Antibody Fv variants against a Dinophyceae sulfhydryl oxidase

Target sulfhydryl oxidase: MSASLQTSNETTDICGAQWLLLWTTAAYSPEVPNRDEKEALETFFHKFQDLCRDGPYAHGYSRAVKEHGPPPVTSRRELMLWLCTAENRCLKAAGLATNRCRYFDLMSRWRYADGYL

Starting Fv, numbered sequentially along each chain: VH: DVQLQESGPSLVKPSQTLSLTCSVTGDSIRNKYWSWIRKFPGNRLEYMGFVLTKEFTIYNPSLKSRISITRDTSKNQYYLDLNSVTTEDTATYYCANGELYYWGQGTLVTVSA VL: DIVLTQSPATLSVTPGNSVSLSCRASQSVKEYLHWYQQKSHESPRLLIKYASQSESGIPSRFSGSGSGTDFTLSINSVETEDFGMYFCQQNLDDIFTFGGGTKLEIK

Computed backbone of the complex, before any changes:
Amino acid sequence: MSASLQTSNETTDICGAQWLLLWTTAAYSPEVPNRDEKEALETFFHKFQDLCRDGPYAHGYSRAVKEHGPPPVTSRRELMLWLCTAENRCLKAAGLATNRCRYFDLMSRWRYADGYL
Amino acid sequence: DVQLQESGPSLVKPSQTLSLTCSVTGDSIRNKYWSWIRKFPGNRLEYMGFVLTKEFTIYNPSLKSRISITRDTSKNQYYLDLNSVTTEDTATYYCANGELYYWGQGTLVTVSA
Amino acid sequence: DIVLTQSPATLSVTPGNSVSLSCRASQSVKEYLHWYQQKSHESPRLLIKYASQSESGIPSRFSGSGSGTDFTLSINSVETEDFGMYFCQQNLDDIFTFGGGTKLEIK
């Protein structure tokens, strides 16, 4: 499996592609970023333009940033937990089942995504 | 740097609710998670849980039905409420940042009739 | 739940000698194991994070090693200011747990 499968088939949608990028960037960030890594992560997550316009995730990342401020980048745990709560707000607003936000479950899913642990 | 300070009563009667406040200075509590820990007589430490957002908390299962951790971002404070206390809840209570790098000074709470 | 067992419970040492404190986890915590010092009437102080990474400002005589289930805090040439309690803590899971502690005292 490769990340490129997200760009060319029926399951490719803008919202899915954007959330996959957010999740994998967070999951493969350092556990505790150094100064330069924090600056890079801040730039990415604080400047990320949410182009998702339809479905349950429509504007979900931008809305979460507006409501709660940008995600913390001081640790991977904080960043991933923040992303989980942001996604859950979208799911809850759509009447869909929310995810359990536990760091190790998120790490198993997104850092080891091919395994679907 | 980040400083945390616990405040609240030092004596609580059994069956009542223990309520503590953590005041945070030097950083905003928004977008970060914030913890409560307690130390029993005999030096046993217990992680009680954390709050990240108004709607997201994680609690130690041993306390699940009795514990509530809330926050007020406008005051830069977060709170511990522990219901139906007994003498076994006598401990020094600490607030700390989520990763436990910065701790408050601790406050001893005695549960006694 | 992840149980951390520290040994010995009490360790008596003459200043200038070196000691090792043990922490064992009931299941692998990988490198998610941290060491704290707590002196009387003080809050816990982080010494070592992620098994072996010294926190800023911690004297070099403190070092940590191990991974998985077996971890060691080493204090080379103990000083009088080092006496107190030492705790290990895991944060692999979001419900953190602590060891029972090792009391380091003067012999």

None of these antibodies has been made or assayed, so all structures and binding effects are predictions.

1. The change is light-chain Asn91Asp, in CDR-L3, and the variant is expected to be a much weaker binder than the starting design. Asn91 rests against target Arg77 and hydrogen-bonds to it through the backbone; with Asp, the complex cannot be modelled reliably. An acid might seem to suit arginine, but heavy-chain Glu99 and light-chain Asp94 already pair with Arg77, so more negative charge may crowd the site.

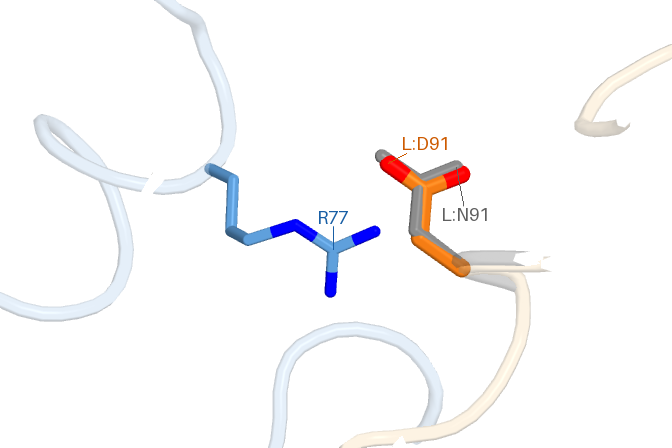
Light-chain Asn91Asp laid onto the earlier pose beside target Arg77, with the old side chain gray, the new one orange and target residues blue. In every panel, a dashed line is a polar contact in that particular model; only those that persist from model to model count as bonds in the text.

2. Light-chain Phe96Val, also in CDR-L3, is far inferior by the score. Phe96 only grazes target Arg77, yet the variant has no dependable binding position. So small a contact does not explain the loss; the ring may support the surrounding loops. The starting design remains the current lead.

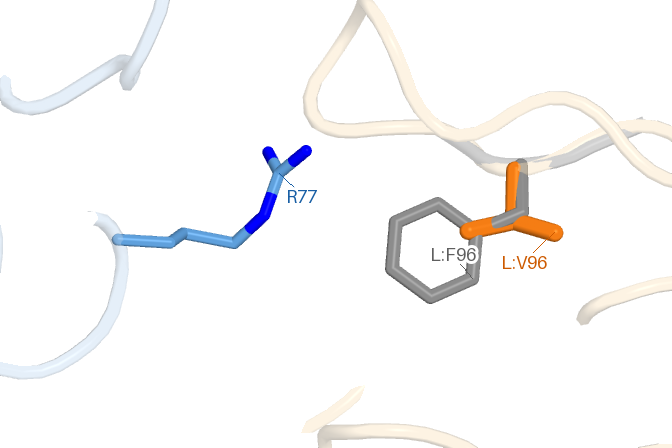
Light-chain Phe96Val laid onto the earlier pose, with target Arg77.

3. Combining heavy-chain Asn31Asp in CDR-H1 with light-chain Asp94Asn in CDR-L3 gives a much weaker predicted binder. In the lead, Asn31 hydrogen-bonds to the backbone of target His68 and Pro70, while Asp94 forms a salt bridge with target Arg77. The variant's placement is uncertain. One change removes a hydrogen-bond donor and the other a charge, so either could be responsible.

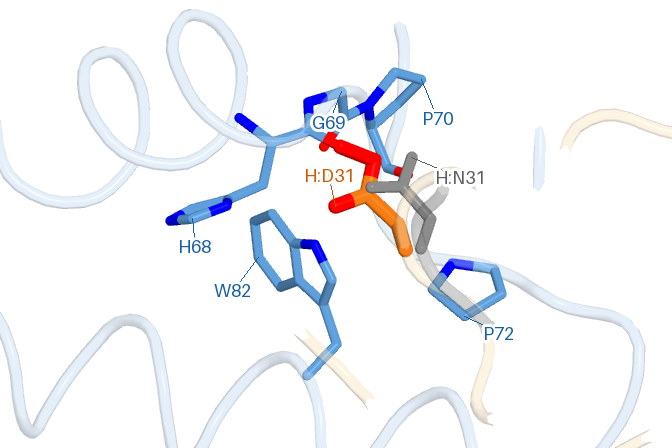
Heavy-chain Asn31Asp with target His68, Gly69, Pro70, Pro72 and Trp82.

4. Light-chain Tyr32Arg, in CDR-L1, is about level with the current lead by the score. Tyr32 hydrogen-bonds to target Glu31 and lies against it and target Tyr103. Arg forms a salt bridge with Glu31 instead, but also approaches target Arg76. Repulsion and lost packing plausibly cancel the new attraction and the contacts gained elsewhere, and Tyr stays.

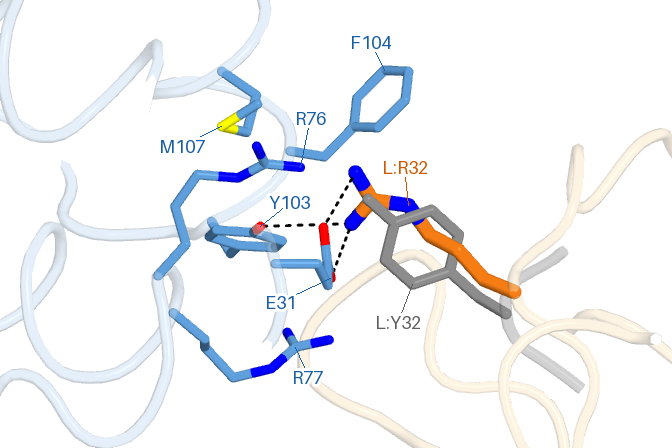
Light-chain Tyr32Arg with target Glu31, Arg76, Arg77, Tyr103 and Phe104.

5. With heavy-chain Lys54Gly, in CDR-H2, the variant is expected to be a stronger binder. Lys54 has no persistent contact with the target, and Gly only brushes target His68, so direct contacts say little about the gain. Glycine may let the loop turn more easily, or shedding a positive charge may help. This variant becomes the current lead.

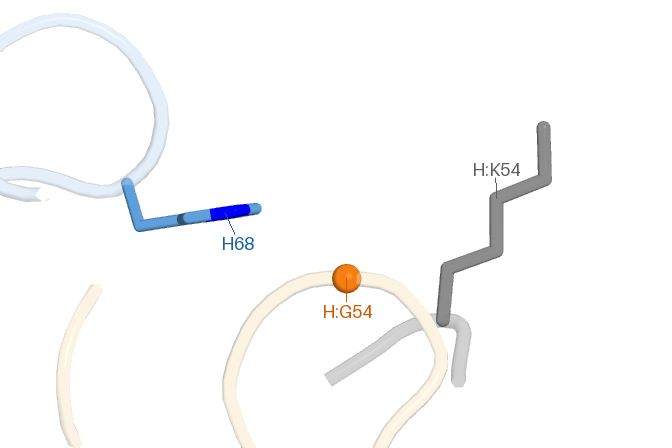
Heavy-chain Lys54Gly with target His68.

6. Heavy-chain Glu99Gly in CDR-H3 and light-chain Lys30Asp in CDR-L1 together are far inferior by the score. In the lead, Glu99 hydrogen-bonds to target Ser75, whereas Lys30 scarcely reaches target Phe104. No trustworthy arrangement emerges for the variant. Losing the Glu side chain is the likelier cause, though the pair does not isolate it.

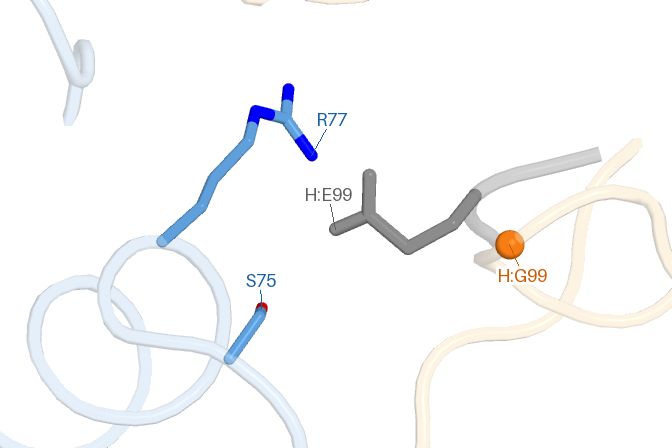
Heavy-chain Glu99Gly with target Ser75 and Arg77.

7. Heavy-chain Phe56Asn, in CDR-H2, is superior by the score. Phe56 lies against target Thr85 and Cys101; Asn keeps the Thr85 contact and adds a hydrogen bond to target Asn88. A small amide appears to suit this polar part of the helix better than a ring. Heavy-chain Lys32 also settles against target Pro72 and Glu78, and heavy-chain Tyr33 against target Leu81. The change is carried forward.

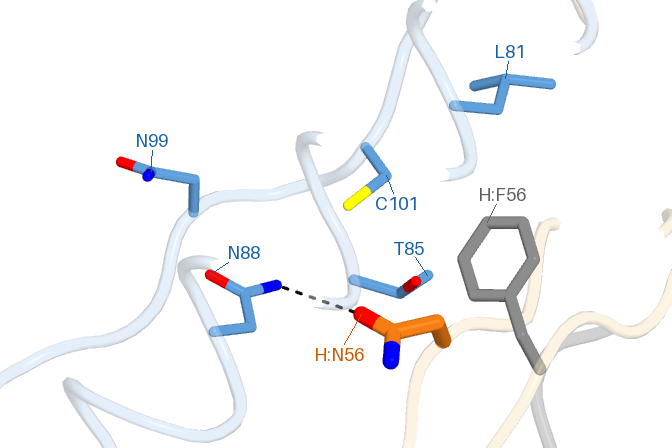
Heavy-chain Phe56Asn with target Leu81, Thr85, Asn88, Asn99 and Cys101.

8. Heavy-chain Tyr33Trp, in CDR-H1, yields a much weaker predicted binder. Tyr33 fits against target Arg77, Glu78 and Leu81, with a backbone hydrogen bond to Glu78. With Trp, the docking becomes unreliable. The larger ring system probably cannot fit along this helix, even though it preserves aromatic character.

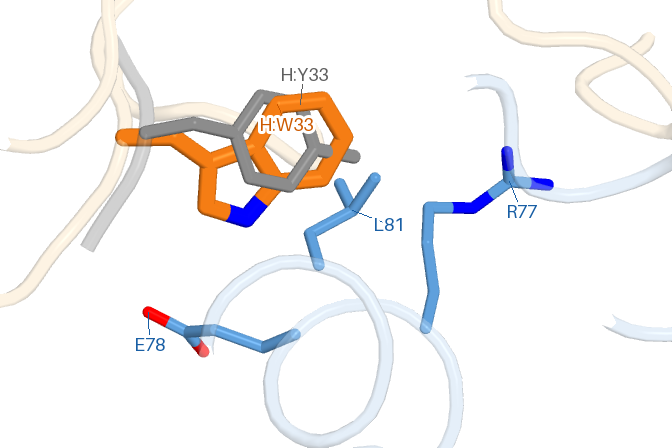
Heavy-chain Tyr33Trp with target Arg77, Glu78 and Leu81.

9. The variant carrying heavy-chain Lys32Arg in CDR-H1 and heavy-chain Ile58Leu in CDR-H2 is expected to be a stronger binder. Arg32 keeps Lys's packing against target Pro72 and Glu78 and adds a salt bridge to Glu78. At position 58, contact shifts from target Arg100 to Arg102. Elsewhere, heavy-chain Thr57 gains a backbone hydrogen bond to Arg102, while losses include light-chain Asp94's salt bridge to that residue. The Glu78 pairing is an appealing explanation, but neither change is tried alone. Both enter the lead.

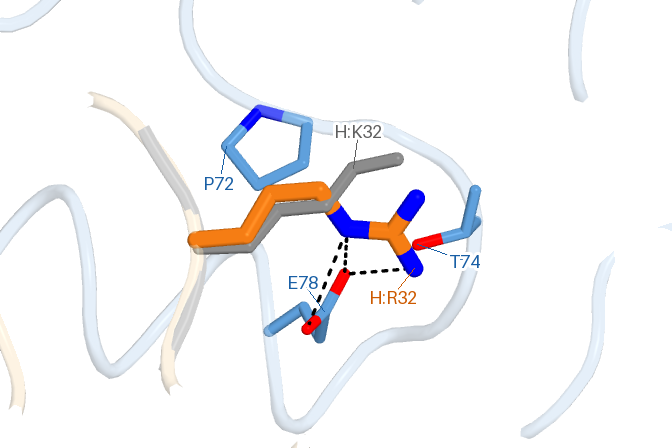
Heavy-chain Lys32Arg with target Pro72, Thr74 and Glu78.

10. Heavy-chain Thr53Ser in CDR-H2 with light-chain Asn91Ser in CDR-L3 is superior by the score. Thr53 simply rests on target His68; Ser keeps that contact and hydrogen-bonds to His68 and target Thr85. Ser91 retains the backbone hydrogen bond to target Arg77 and bonds to it through the side chain as well. Light-chain Asp93 regains a salt bridge to target Arg102, although heavy-chain Thr57 loses its bond there. Small hydroxyl side chains seem to fit both sites, but their contributions cannot be separated. This is now the current lead.

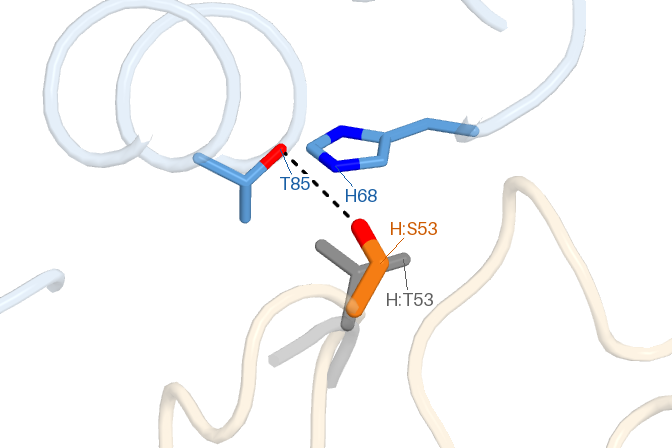
Heavy-chain Thr53Ser with target His68 and Thr85.

11. Heavy-chain Tyr33Asp in CDR-H1 plus heavy-chain Leu52Arg in CDR-H2 is expected to be a much weaker binder. In the lead, Tyr33 covers target Glu78 and Leu81, and Leu52 covers target Leu81, Thr85 and Cys101. The variant cannot be placed with confidence. Both changes put charge against a largely nonpolar patch, and Asp33 could also repel Glu78.

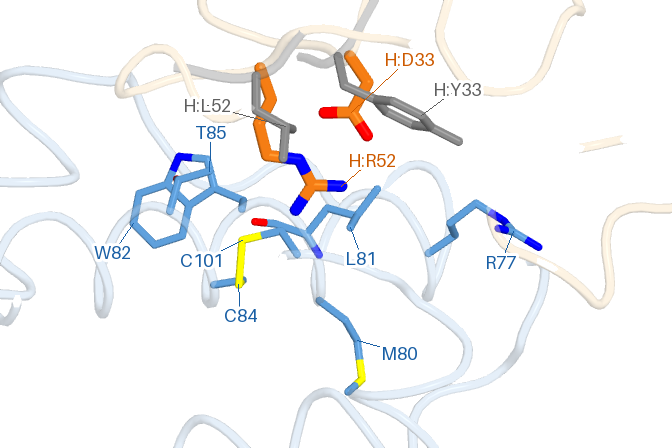
Heavy-chain Leu52Arg and Tyr33Asp laid onto the earlier pose, with target residues including Arg77, Leu81, Thr85 and Cys101.

12. By the score, heavy-chain Leu58Arg in CDR-H2 is far inferior. Leu58 lies along target Arg100 and Arg102. Arg still touches Arg102 but brings a positive charge close to it, and heavy-chain Leu52 loses contact with target Thr85. Repulsion is the likely cause, since uncharged Ile and Leu both sit comfortably beside this basic loop.

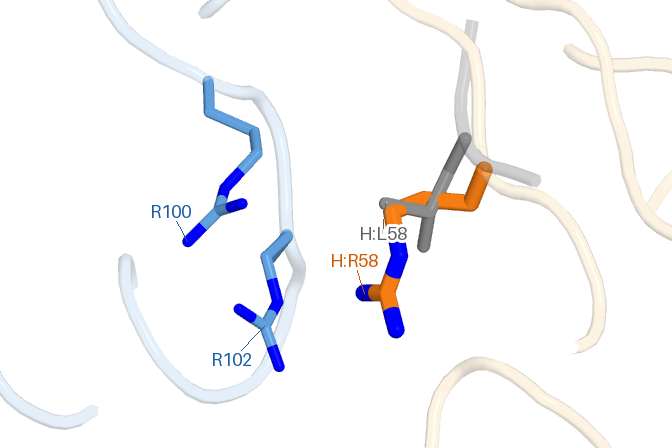
Heavy-chain Leu58Arg with target Arg100 and Arg102.

13. Pairing heavy-chain Glu99Ile in CDR-H3 with light-chain Tyr50Leu in CDR-L2 makes a much weaker predicted binder. Ile99 touches target Arg77 and Glu78 but cannot keep Glu's salt bridge to Arg77 or hydrogen bond to target Ser75. Leu50 meets target Glu31 and Val32, as Tyr does. Some light-chain contacts appear, while the bonds from heavy-chain Asn56 to target Asn88 and light-chain Asp93 to target Arg102 disappear. The contacts point toward position 99, without clearing position 50.

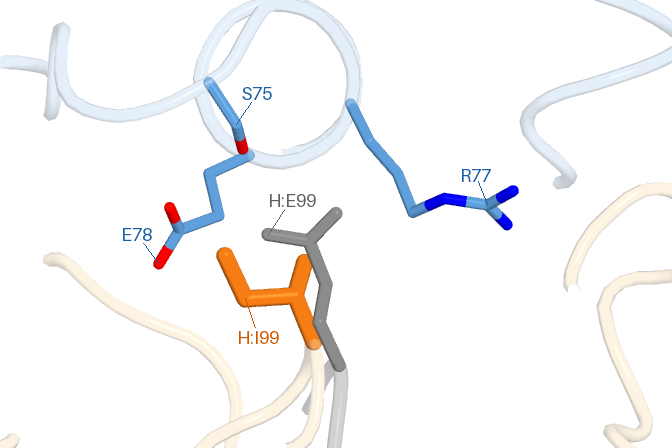
Heavy-chain Glu99Ile with target Ser75, Arg77 and Glu78.

14. Light-chain Lys49Tyr in the framework and light-chain Asp93Phe in CDR-L3 give a variant far inferior by the score. Tyr49 sits against target Val32, which Lys only skims. Phe93 reaches target Phe104 but gives up Asp's salt bridge to target Arg102. Other contacts form, including a hydrogen bond from light-chain Tyr50 to target Glu31. The added packing seemingly cannot replace the charge pair, though either change could be costly.

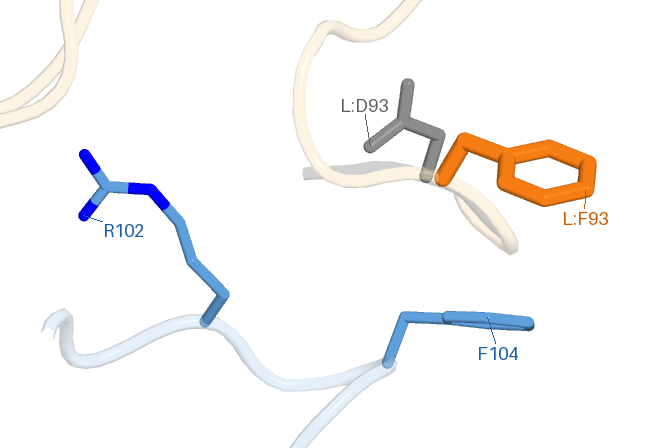
Light-chain Asp93Phe with target Arg102 and Phe104.

15. With heavy-chain Asn31Thr in CDR-H1 and heavy-chain Leu52Pro in CDR-H2, a much weaker binder is expected. The lead's Asn31 follows the target backbone from His68 to Pro70, and its Leu52 covers target Leu81, Thr85 and Cys101. The modelled complex is now too uncertain to read. Thr may be too short to reach Pro70, while Pro could both shrink the nonpolar contact and distort CDR-H2.

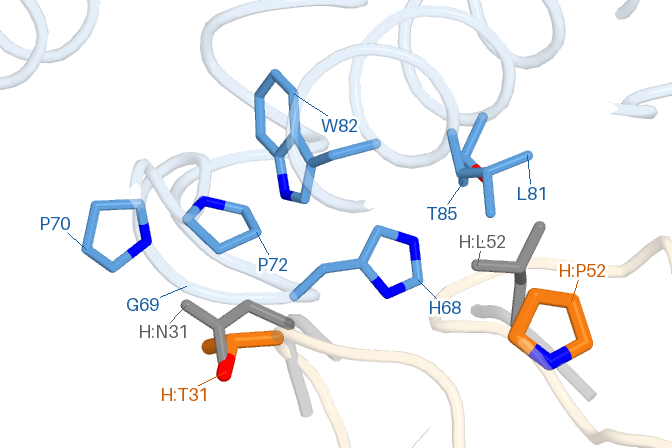
Heavy-chain Asn31Thr and Leu52Pro with target residues including His68, Gly69, Pro70, Leu81 and Thr85.

16. Heavy-chain Leu52Val on its own is far inferior by the score. Val keeps the contact with target Thr85 but loses those with target Leu81 and Cys101. Because the side chain stays nonpolar, this suggests that Leu's length and shape matter, which also fits the variants carrying Arg or Pro here.

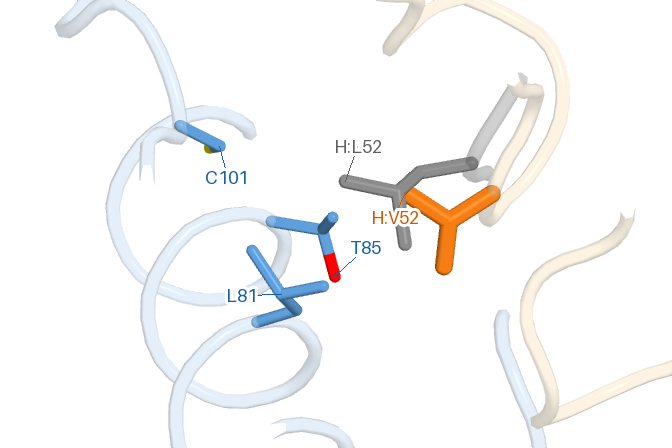
Heavy-chain Leu52Val with target Leu81, Thr85 and Cys101.

17. Heavy-chain Arg32Trp in CDR-H1, together with heavy-chain Asn56Asp in CDR-H2, is expected to be a much weaker binder. The Fv shifts on the target. Position 32 leaves target Pro72 and its salt bridge with Glu78 for target Arg100 and Arg102. Position 56 leaves target Thr85, Asn88 and Cys101 and only grazes Pro72 and Trp82. CDR-H1 also loses contacts with target His68 and Gly69. Losing either polar anchor could plausibly cause the move.

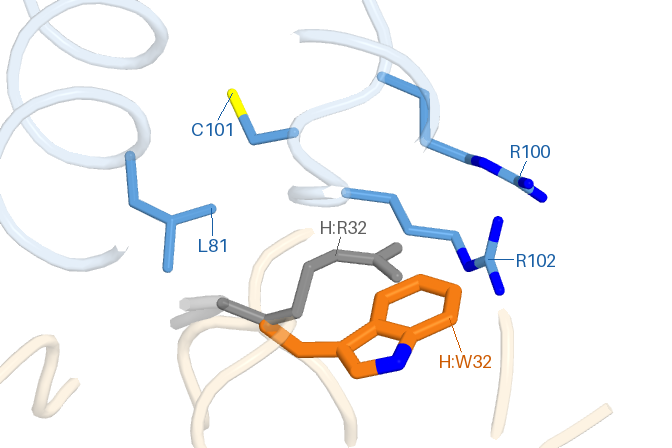
Heavy-chain Arg32Trp, with the old binder laid onto the new pose, beside target Leu81, Arg100, Cys101 and Arg102.

18. Heavy-chain Asn31Trp, in CDR-H1, is far inferior by the score. Trp leans on target His68 but loses Asn's contact with target Gly69 and the hydrogen bonds to the backbone of His68 and Pro70. Heavy-chain Arg32, Ser53 and Asn56 lose packing too. The site apparently needs a compact amide: Trp is bulky, and the Asp and Thr tried in pairs also lack that group.

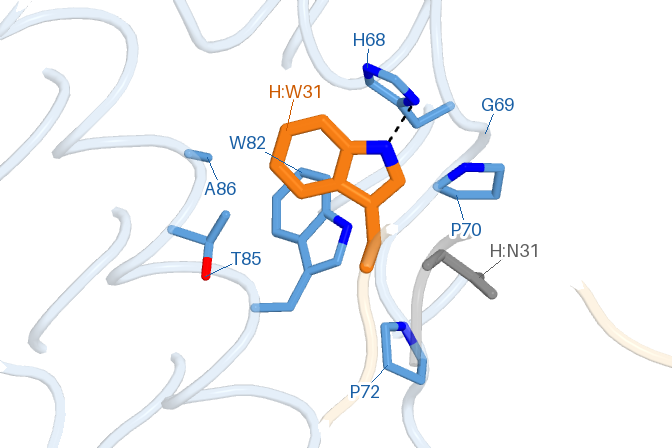
Heavy-chain Asn31Trp with target residues including His68, Gly69, Pro70, Trp82 and Thr85.

The best design overall is variant 10, with heavy-chain Lys32Arg, Thr53Ser, Lys54Gly, Phe56Asn and Ile58Leu and light-chain Asn91Ser. It is expected to be a much stronger binder than the starting design, and its interface is modelled with confidence.

Final Fv: VH: DVQLQESGPSLVKPSQTLSLTCSVTGDSIRNRYWSWIRKFPGNRLEYMGFVLSGENTLYNPSLKSRISITRDTSKNQYYLDLNSVTTEDTATYYCANGELYYWGQGTLVTVSA VL: DIVLTQSPATLSVTPGNSVSLSCRASQSVKEYLHWYQQKSHESPRLLIKYASQSESGIPSRFSGSGSGTDFTLSINSVETEDFGMYFCQQSLDDIFTFGGGTKLEIK

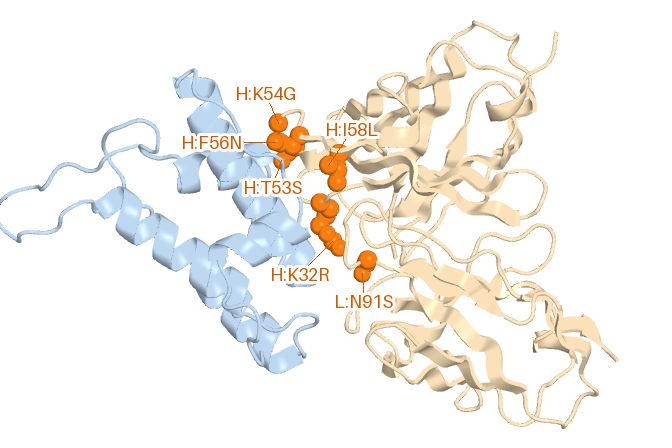
The final complex, with the target pale blue, the binder pale orange and side chains that differ from the start as orange spheres.

Against this target, the predictions favor a close fit to the helix bearing Leu81 and Thr85, surrounded by polar contacts. Heavy-chain Leu52 and Tyr33 supply that fit, and even Val at 52 or Trp at 33 is strongly disfavored. Nearby, the preferred heavy-chain residues are Asn31 for the target backbone from His68 to Pro70, flexible Gly54, and Asn56 for target Asn88. Heavy-chain Arg32 for target Glu78 and Ser53 for target His68 and Thr85 are also favored, though each arrives with a second change.

Around target Arg77 and Arg102, the predictions favor keeping the acids at heavy-chain 99 and light-chain 93 and 94, on evidence from paired changes. Light-chain 91 suits a small neutral polar residue, and heavy-chain 58 an aliphatic one. Light-chain Phe96 is worth keeping despite its slight contact, while light-chain 32 accepts Tyr or Arg opposite target Glu31. They disfavor bulky replacements in CDR-H1, a further acid at light-chain 91, positive charge beside target Arg102, and trading salt bridges for nonpolar packing.